Q: The target is an Rrf2 family transcriptional regulator from an unclassified Chloroflexota bacterium.

Target sequence: MRISTKGEYGIRAMLDLAHHYGEGYIQSSDIAERHQIPENYLCQLLITLRKAGLIRSRRGPQGGHMLSRPPEQISMAAVVIALEGPVAPMSCAQEGIVHDCHLGEACAVREVWLQITEATEKILEETSFRSLLQREKEGLAIRN

Starting nanobody, numbered sequentially: EVQLVESGGGLVQAGGSLRLSCVASGITSPLRSVAWYRQPPGNERDWVATIIRERLFYADSVKGRFTVSRDNAKNTLYLQMNSLEPEDTATYYCWDELRRIWGQGTLVTVSS

The predicted pose of the binder on its target:
């Protein structure tokens, strides 16, 4: 699996919102400035995240964006899949895709791709944005 | 092809109970990262509860009153709602985070 610029910027945005959880709505311009994200691109990412139920948005001068639930209850899986789609390395390992494997119905290679998909999903589901914030703080402390 | 269908909504008196169901069709693996949301009339959609594999999470407003459960043999997510209050009036949606699919919703009305 390879994370695109979309995924990278979206994860930065979610980390910023997680860091400010409890401070009310955060303006997209502030997120863009703090994380060096083109604001028009960020706005598109925020729409995607809102449609996935990950953030709440409000218009107006006191509006902005915030996490829809506490950071400890938002998994990296929810964000990555909302931004990048399925994590399967091959199409034959994706649900709902017509299986067209030349190795036949009992394709042993497909079984490996399914195992990789499950392992990747498990790691991402078990990684919360609270734990990412904690790792980030520990990394900054080490560098000082 | 993959669909989520909620059911079990309706009109109930304050203090009553309802059990919502969310049935998944067209899936080949169990529901793992799934959630309930609700949208009160004229308001934004609010998070209610989440199952992430074996872990359960609830919004503070529903803790102790609502219980989420899952039946993998039936590909069904449940929301047991007890001690209902008028503030629980909303359209309830289920959400599959990994498949990125919303259900169509089921209306719950709690009268005082």
């Amino acid at each position: 699996m390879r994370i695109s610029t979309k995924g990278e910027y979206g994860i930065r945005a979610m980390l910023d919102l997680a860091h400010h959880y409890g401070e009310g709505y955060i303006q997209s311009s502030d997120i863009a400035e703090r994380h060096q994200i083109p604001e028009n691109y960020l706005c598109q990412l925020l729409i995607t995240l809102r449609k996935a139920g990950l953030i709440r948005s409000r218009r107006g001068p006191q509006g902005g964006h915030m996490l829809s639930r506490p950071p400890e209850q938002i998994s990296m899986a929810a964000v990555v899949i909302a931004l990048e789609g399925p994590v399967a390395p091959m199409s034959c390992a994706q649900e709902g895709i017509v299986h067209d494997c030349h190795l036949g119905e009992a394709c042993a290679v497909r079984e490996v791709w399914l195992q990789i998909t499950e392992a990747t999903e498990k790691i991402l589901e078990e990684t919360s944005f609270r734990s990412l914030l904690q790792r980030e703080k520990e990394g900054l402390a080490i560098r000082n | 092809e993959v669909q989520l269908v909620e059911s079990g909504g309706g009109l109930v008196q304050a203090g009553g109970s309802l059990r919502l169901s969310c049935v998944a069709s067209g899936i080949t693996s169990p529901l793992r990262s799934v959630a309930w949301y609700r949208q009160p009339p004229g308001n934004e959609r609010d998070w209610v509860a989440t199952i992430i594999r074996e872990r359960l999470f609830y919004a503070d407003s529903v803790k102790g009153r609502f219980t989420v459960s899952r039946d993998n043999a039936k590909n069904t997510l449940y929301l047991q709602m007890n001690s209902l209050e008028p503030e629980d009036t909303a359209t309830y949606y289920c959400w599959d985070e990994l498949r990125r699919i919303w259900g169509q919703g089921t209306l719950v009305t709690v009268s005082s």

A: All structures and binding effects here are inferred by computation, not observed.

Q: The first step puts phenylalanine in place of the binder's Leu98, a CDR3 residue resting against the target's Ile81 and Glu125. What happens?

A: The modelled interaction gets weaker, so leucine stays. The mutant has no reliably predicted binding position, leaving no contacts to explain why.

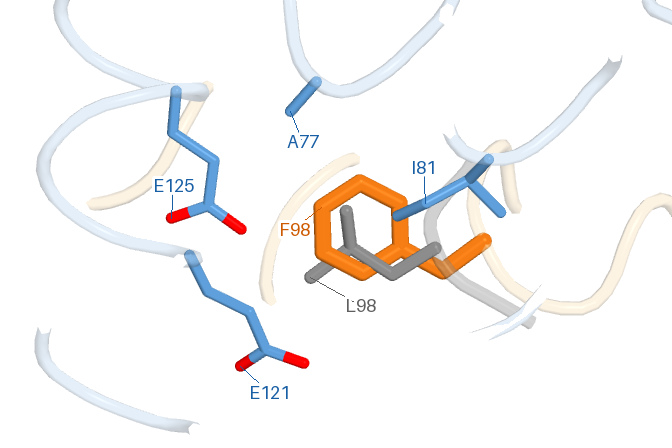
Phenylalanine (orange) in place of Leu98 (gray), with target residues Ile81, Glu121 and Glu125 in blue. These views use one predicted model apiece and draw its polar contacts as dashes; the discussion ignores those that don't recur across predictions.

Q: What about glutamine in place of Arg100, which lies in CDR3 against the target's Ile81 and Ala82?

A: This is predicted to boost binding and becomes the running best. Glutamine touches the same nonpolar helix residues. Arginine had no salt bridge there, so a neutral side chain may be easier to bury.

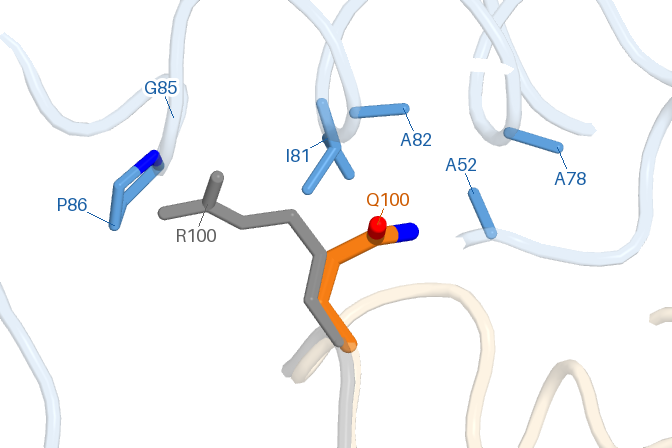
Glutamine in place of Arg100, with the target's Ile81 and Ala82.

Q: In CDR1, Thr28 touches the target's Glu95 and hydrogen-bonds to it through backbone and side chain. How does isoleucine in its place fare?

A: Predicted binding is about level, and threonine remains. Isoleucine keeps the backbone bond and the packing, which suggests the hydroxyl's bond is dispensable.

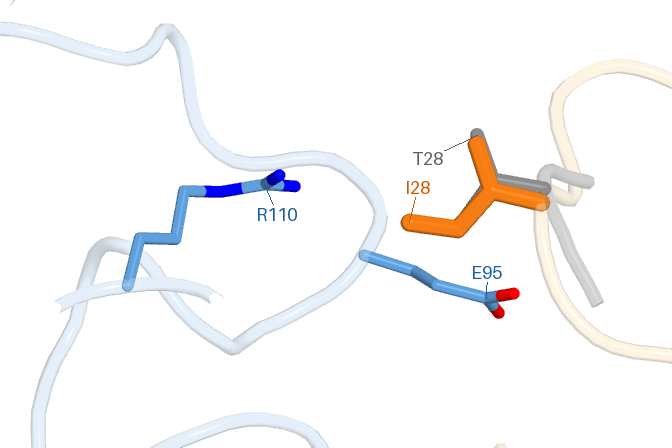
Isoleucine in place of Thr28, with the target's Glu95.

Q: And lysine in place of Arg32, the CDR1 residue forming salt bridges with the target's Glu118, Glu121 and Glu125?

A: The two perform similarly in silico, so arginine is kept. Lysine misses Glu125 but still pairs with Glu118 and Glu121, while the binder's Leu98 gains contact with Glu121. Either positive side chain seems to suit this acidic helix.

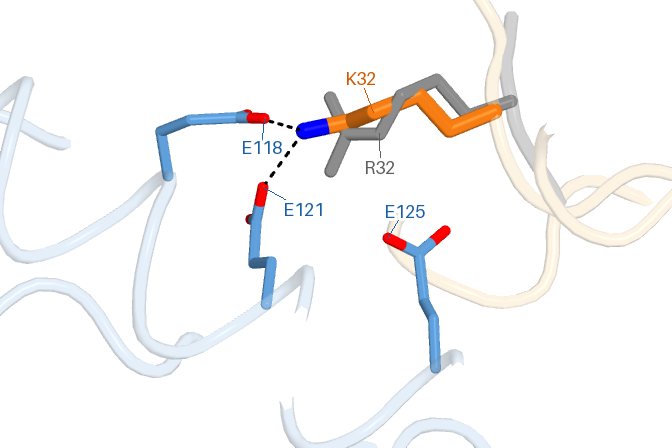
Lysine in place of Arg32, with the target's Glu118, Glu121 and Glu125.

Q: Tyr58 in CDR2 only grazes the target's Gln73. What does histidine in its place do?

A: The modelled interaction hardly changes, and tyrosine stays. Histidine makes no lasting target contact, so this position probably contributes little.

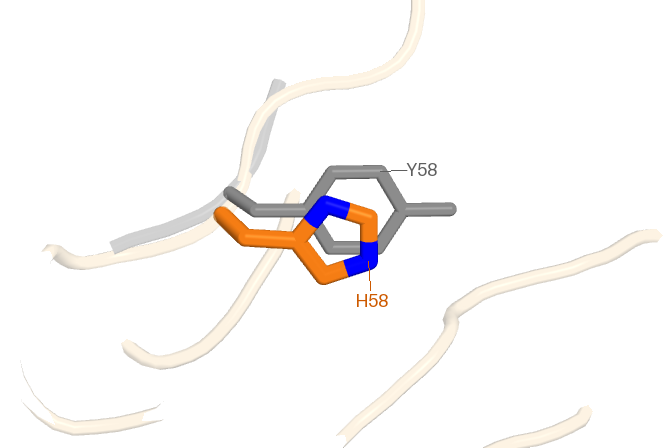
Histidine in place of Tyr58, with no target residue near enough to draw.

Q: Next is tyrosine in place of Arg99, which leans on the target's Glu95 from CDR3 and forms a salt bridge with it.

A: That mutation underperforms in silico and is dropped. Tyrosine lies against the target's Gly96 and Ile97 instead, and the binder's Ser29 loses its backbone bond to Glu95. The new packing apparently cannot replace the charge pair.

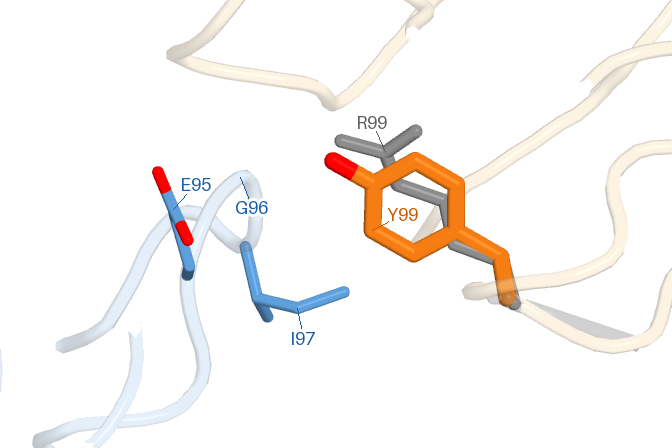
Tyrosine in place of Arg99, with the target's Glu95, Gly96 and Ile97.

Q: The binder's Glu97, also in CDR3, forms a salt bridge with the target's Arg69. What about aspartate in its place?

A: Predicted binding holds about steady, so glutamate is retained. The shorter acid still pairs with Arg69 and touches the target's Ala78, though the binder's Tyr37 loses its hydrogen bond to Arg69. Charge seems to matter more than length.

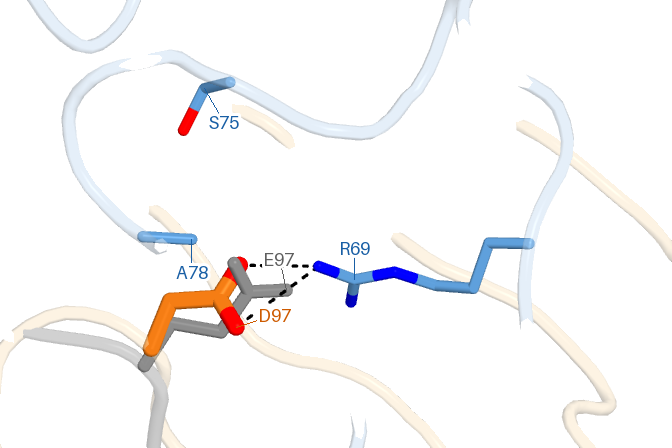
Aspartate in place of Glu97, with the target's Arg69 and Ala78.

Q: Ser29 in CDR1 bonds to the target's Glu95 through its backbone. How does arginine in its place do?

A: The modelled interaction gets stronger, and this is the new running best. Arginine keeps the backbone bond and adds salt bridges to the target's Glu118 and Glu121. Its long, positive side chain likely exploits acidic residues beyond serine's reach.

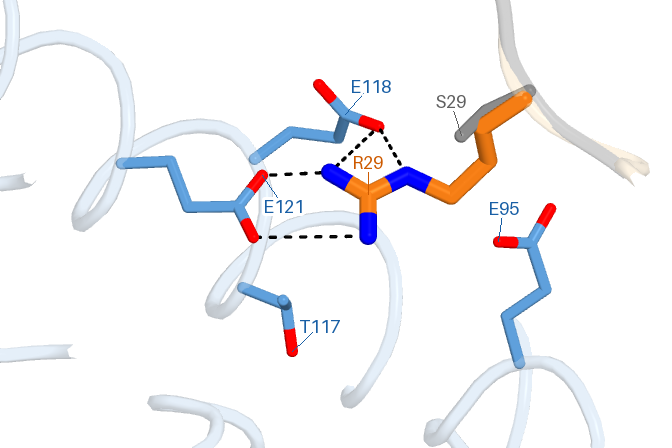
Arginine in place of Ser29, with the target's Glu95, Glu118 and Glu121.

Q: What about tyrosine in place of Leu98, still against the target's Ile81 and Glu125?

A: It roughly matches the running best in silico, and leucine stays. Tyrosine touches Ile81 and Glu121 and hydrogen-bonds to the latter, so a ring can fit. The hydroxyl may explain the contrast with phenylalanine, although the designs also differ at positions 29 and 100.

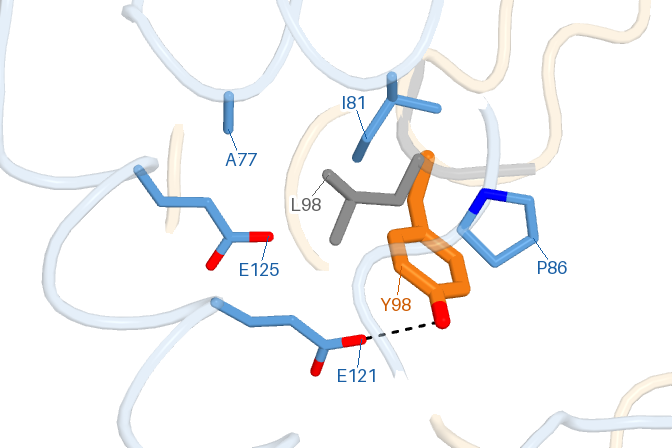
Tyrosine in place of Leu98, with the target's Ile81, Glu121 and Glu125.

Q: Now comes aspartate in place of Arg29, which bonds to the target's Glu95 and pairs with Glu118 and Glu121.

A: It is predicted to diminish binding sharply, so arginine remains. The backbone bond survives, but the salt bridges vanish and a negative charge sits close to Glu95. Lost attraction and added repulsion probably both count, consistent with arginine's advantage over serine.

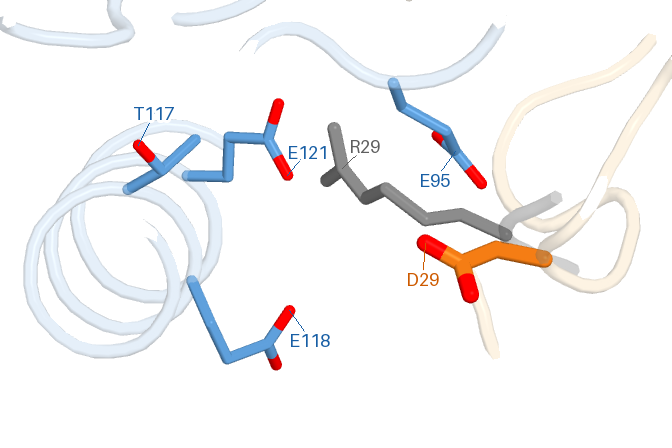
Aspartate in place of Arg29, with the target's Glu95, Glu118 and Glu121.

Q: And serine in place of Thr28, with its backbone and side-chain bonds to the target's Glu95?

A: Modelled binding is much the same, and threonine is kept. Serine preserves those bonds, though a salt bridge between the binder's Glu44 and the target's Arg56 disappears. Threonine, isoleucine and serine share the backbone bond, which may be what matters here.

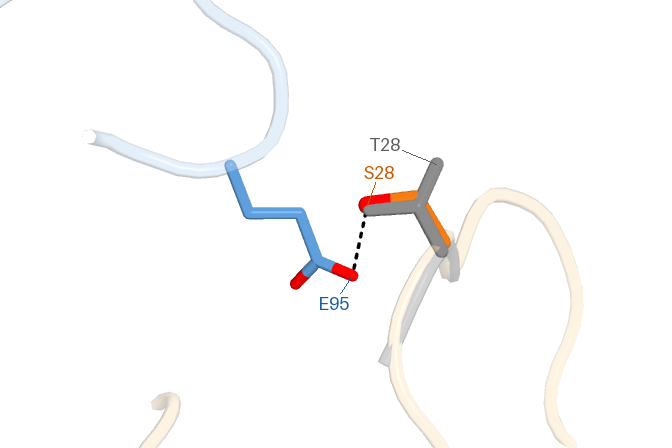
Serine in place of Thr28, with the target's Glu95.

Q: Ser33 in CDR1 hydrogen-bonds to the target's Glu125. What follows from tyrosine in its place?

A: The modelled interaction gets much weaker, and serine stays. Tyrosine bonds to the backbone of the target's Gln73 and Ser75 and presses against Ser75 and Ala78. However, the Glu125 bond goes, the binder's Arg29 and Arg32 lose their salt bridges to Glu118, and its Glu44 loses Arg56. The bulky ring may shift the binder away from those partners.

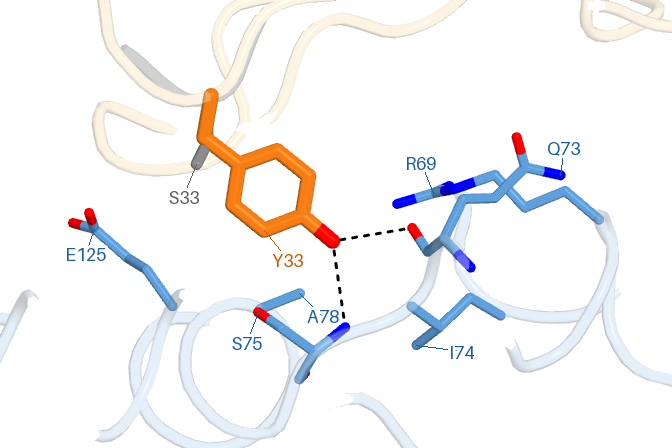
Tyrosine in place of Ser33, with the target's Gln73, Ser75, Ala78 and Glu125.

Q: How about glutamine in place of Ile52, which sits in CDR2 against the target's Gln73 and Glu125?

A: It outperforms the running best in silico and takes over. Glutamine only brushes Gln73, Ser75 and Glu125, so the contacts do not explain the gain. A polar side chain may simply suit these polar neighbours.

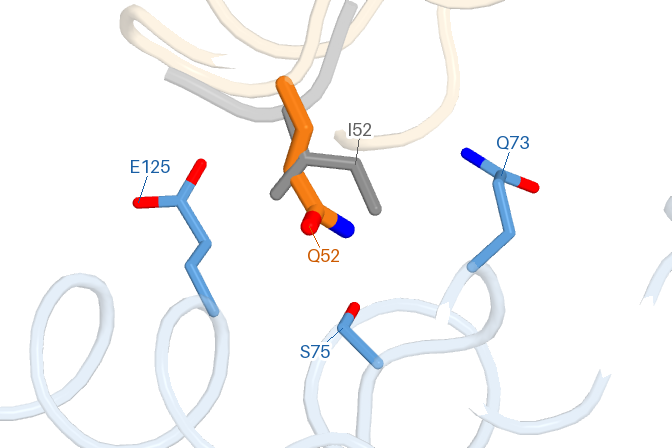
Glutamine in place of Ile52, with the target's Gln73, Ser75 and Glu125.

Q: Phe57, also in CDR2, rests on the target's Gln73. What does methionine in its place do?

A: It underperforms by a wide margin in silico and is discarded. Methionine still touches Gln73, but the binder's framework Trp47 loses contact with the target's Pro70. The rigid ring may support neighbouring packing in a way a flexible chain cannot.

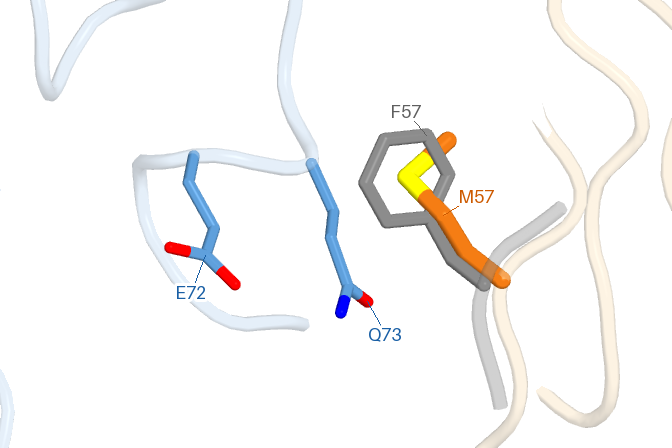
Methionine in place of Phe57, with the target's Glu72 and Gln73.

Q: And leucine in place of that same Phe57, against Gln73?

A: This is predicted to diminish binding, though less than methionine, so phenylalanine stays. Leucine touches Gln73, while the binder's Gln52 gains a bond to the target's Glu125 backbone and Leu98 meets Glu121. But the binder's Arg32, Tyr37 and Glu97 lose their bonds to Glu125, Gly53 and Arg69, respectively, and its Arg53 nears the target's like-charged Lys122. Both replacements suggest that the ring helps seat the wider interface.

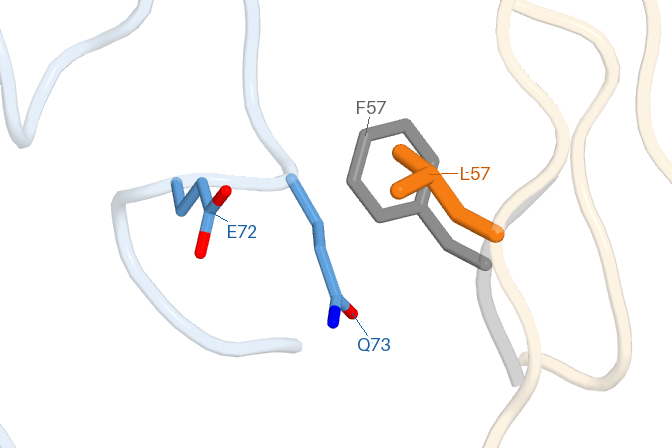
Leucine in place of Phe57, with the target's Glu72 and Gln73.

Q: Which design is best overall?

A: The one carrying arginine in place of Ser29, glutamine in place of Ile52 and glutamine in place of Arg100. It far outperforms the start in silico, with a confidently predicted interface.

Final sequence: EVQLVESGGGLVQAGGSLRLSCVASGITRPLRSVAWYRQPPGNERDWVATIQRERLFYADSVKGRFTVSRDNAKNTLYLQMNSLEPEDTATYYCWDELRQIWGQGTLVTVSS

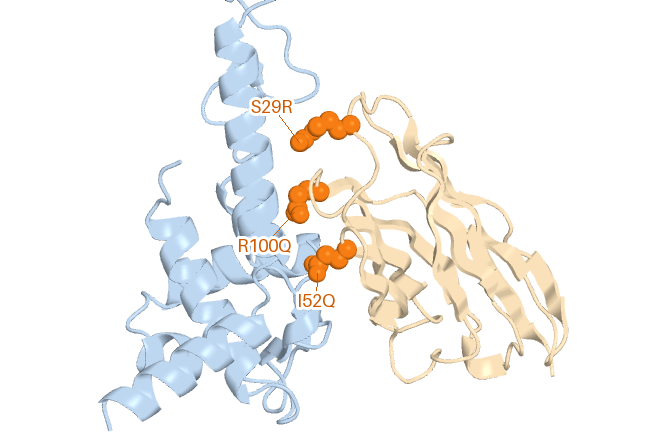
The final complex, target pale blue and binder pale orange, with changed side chains as orange spheres.

Q: What does this target want from a binder?

A: The predictions favor positive side chains at binder positions 29, 32 and 99, facing the target's acidic helix (Glu118, Glu121, Glu125) and the loop residue Glu95. They also favor an acid at 97 opposite Arg69, a small serine at 33, phenylalanine at 57, leucine or tyrosine at 98, and neutral, polar glutamine at 52 and 100. Positions 28 and 58 appear tolerant.

The binder's Arg53 also pairs with the acidic helix, while Tyr37, Asp46, Trp47, Trp95 and Trp102 meet the target's Lys51 to Arg56 and Arg69 to Gln73 stretches, though none of these was varied.

The predictions disfavor negative charge at 29, a bulky ring at 33, methionine or leucine at 57, phenylalanine at 98, and trading the charge at 99 for tyrosine.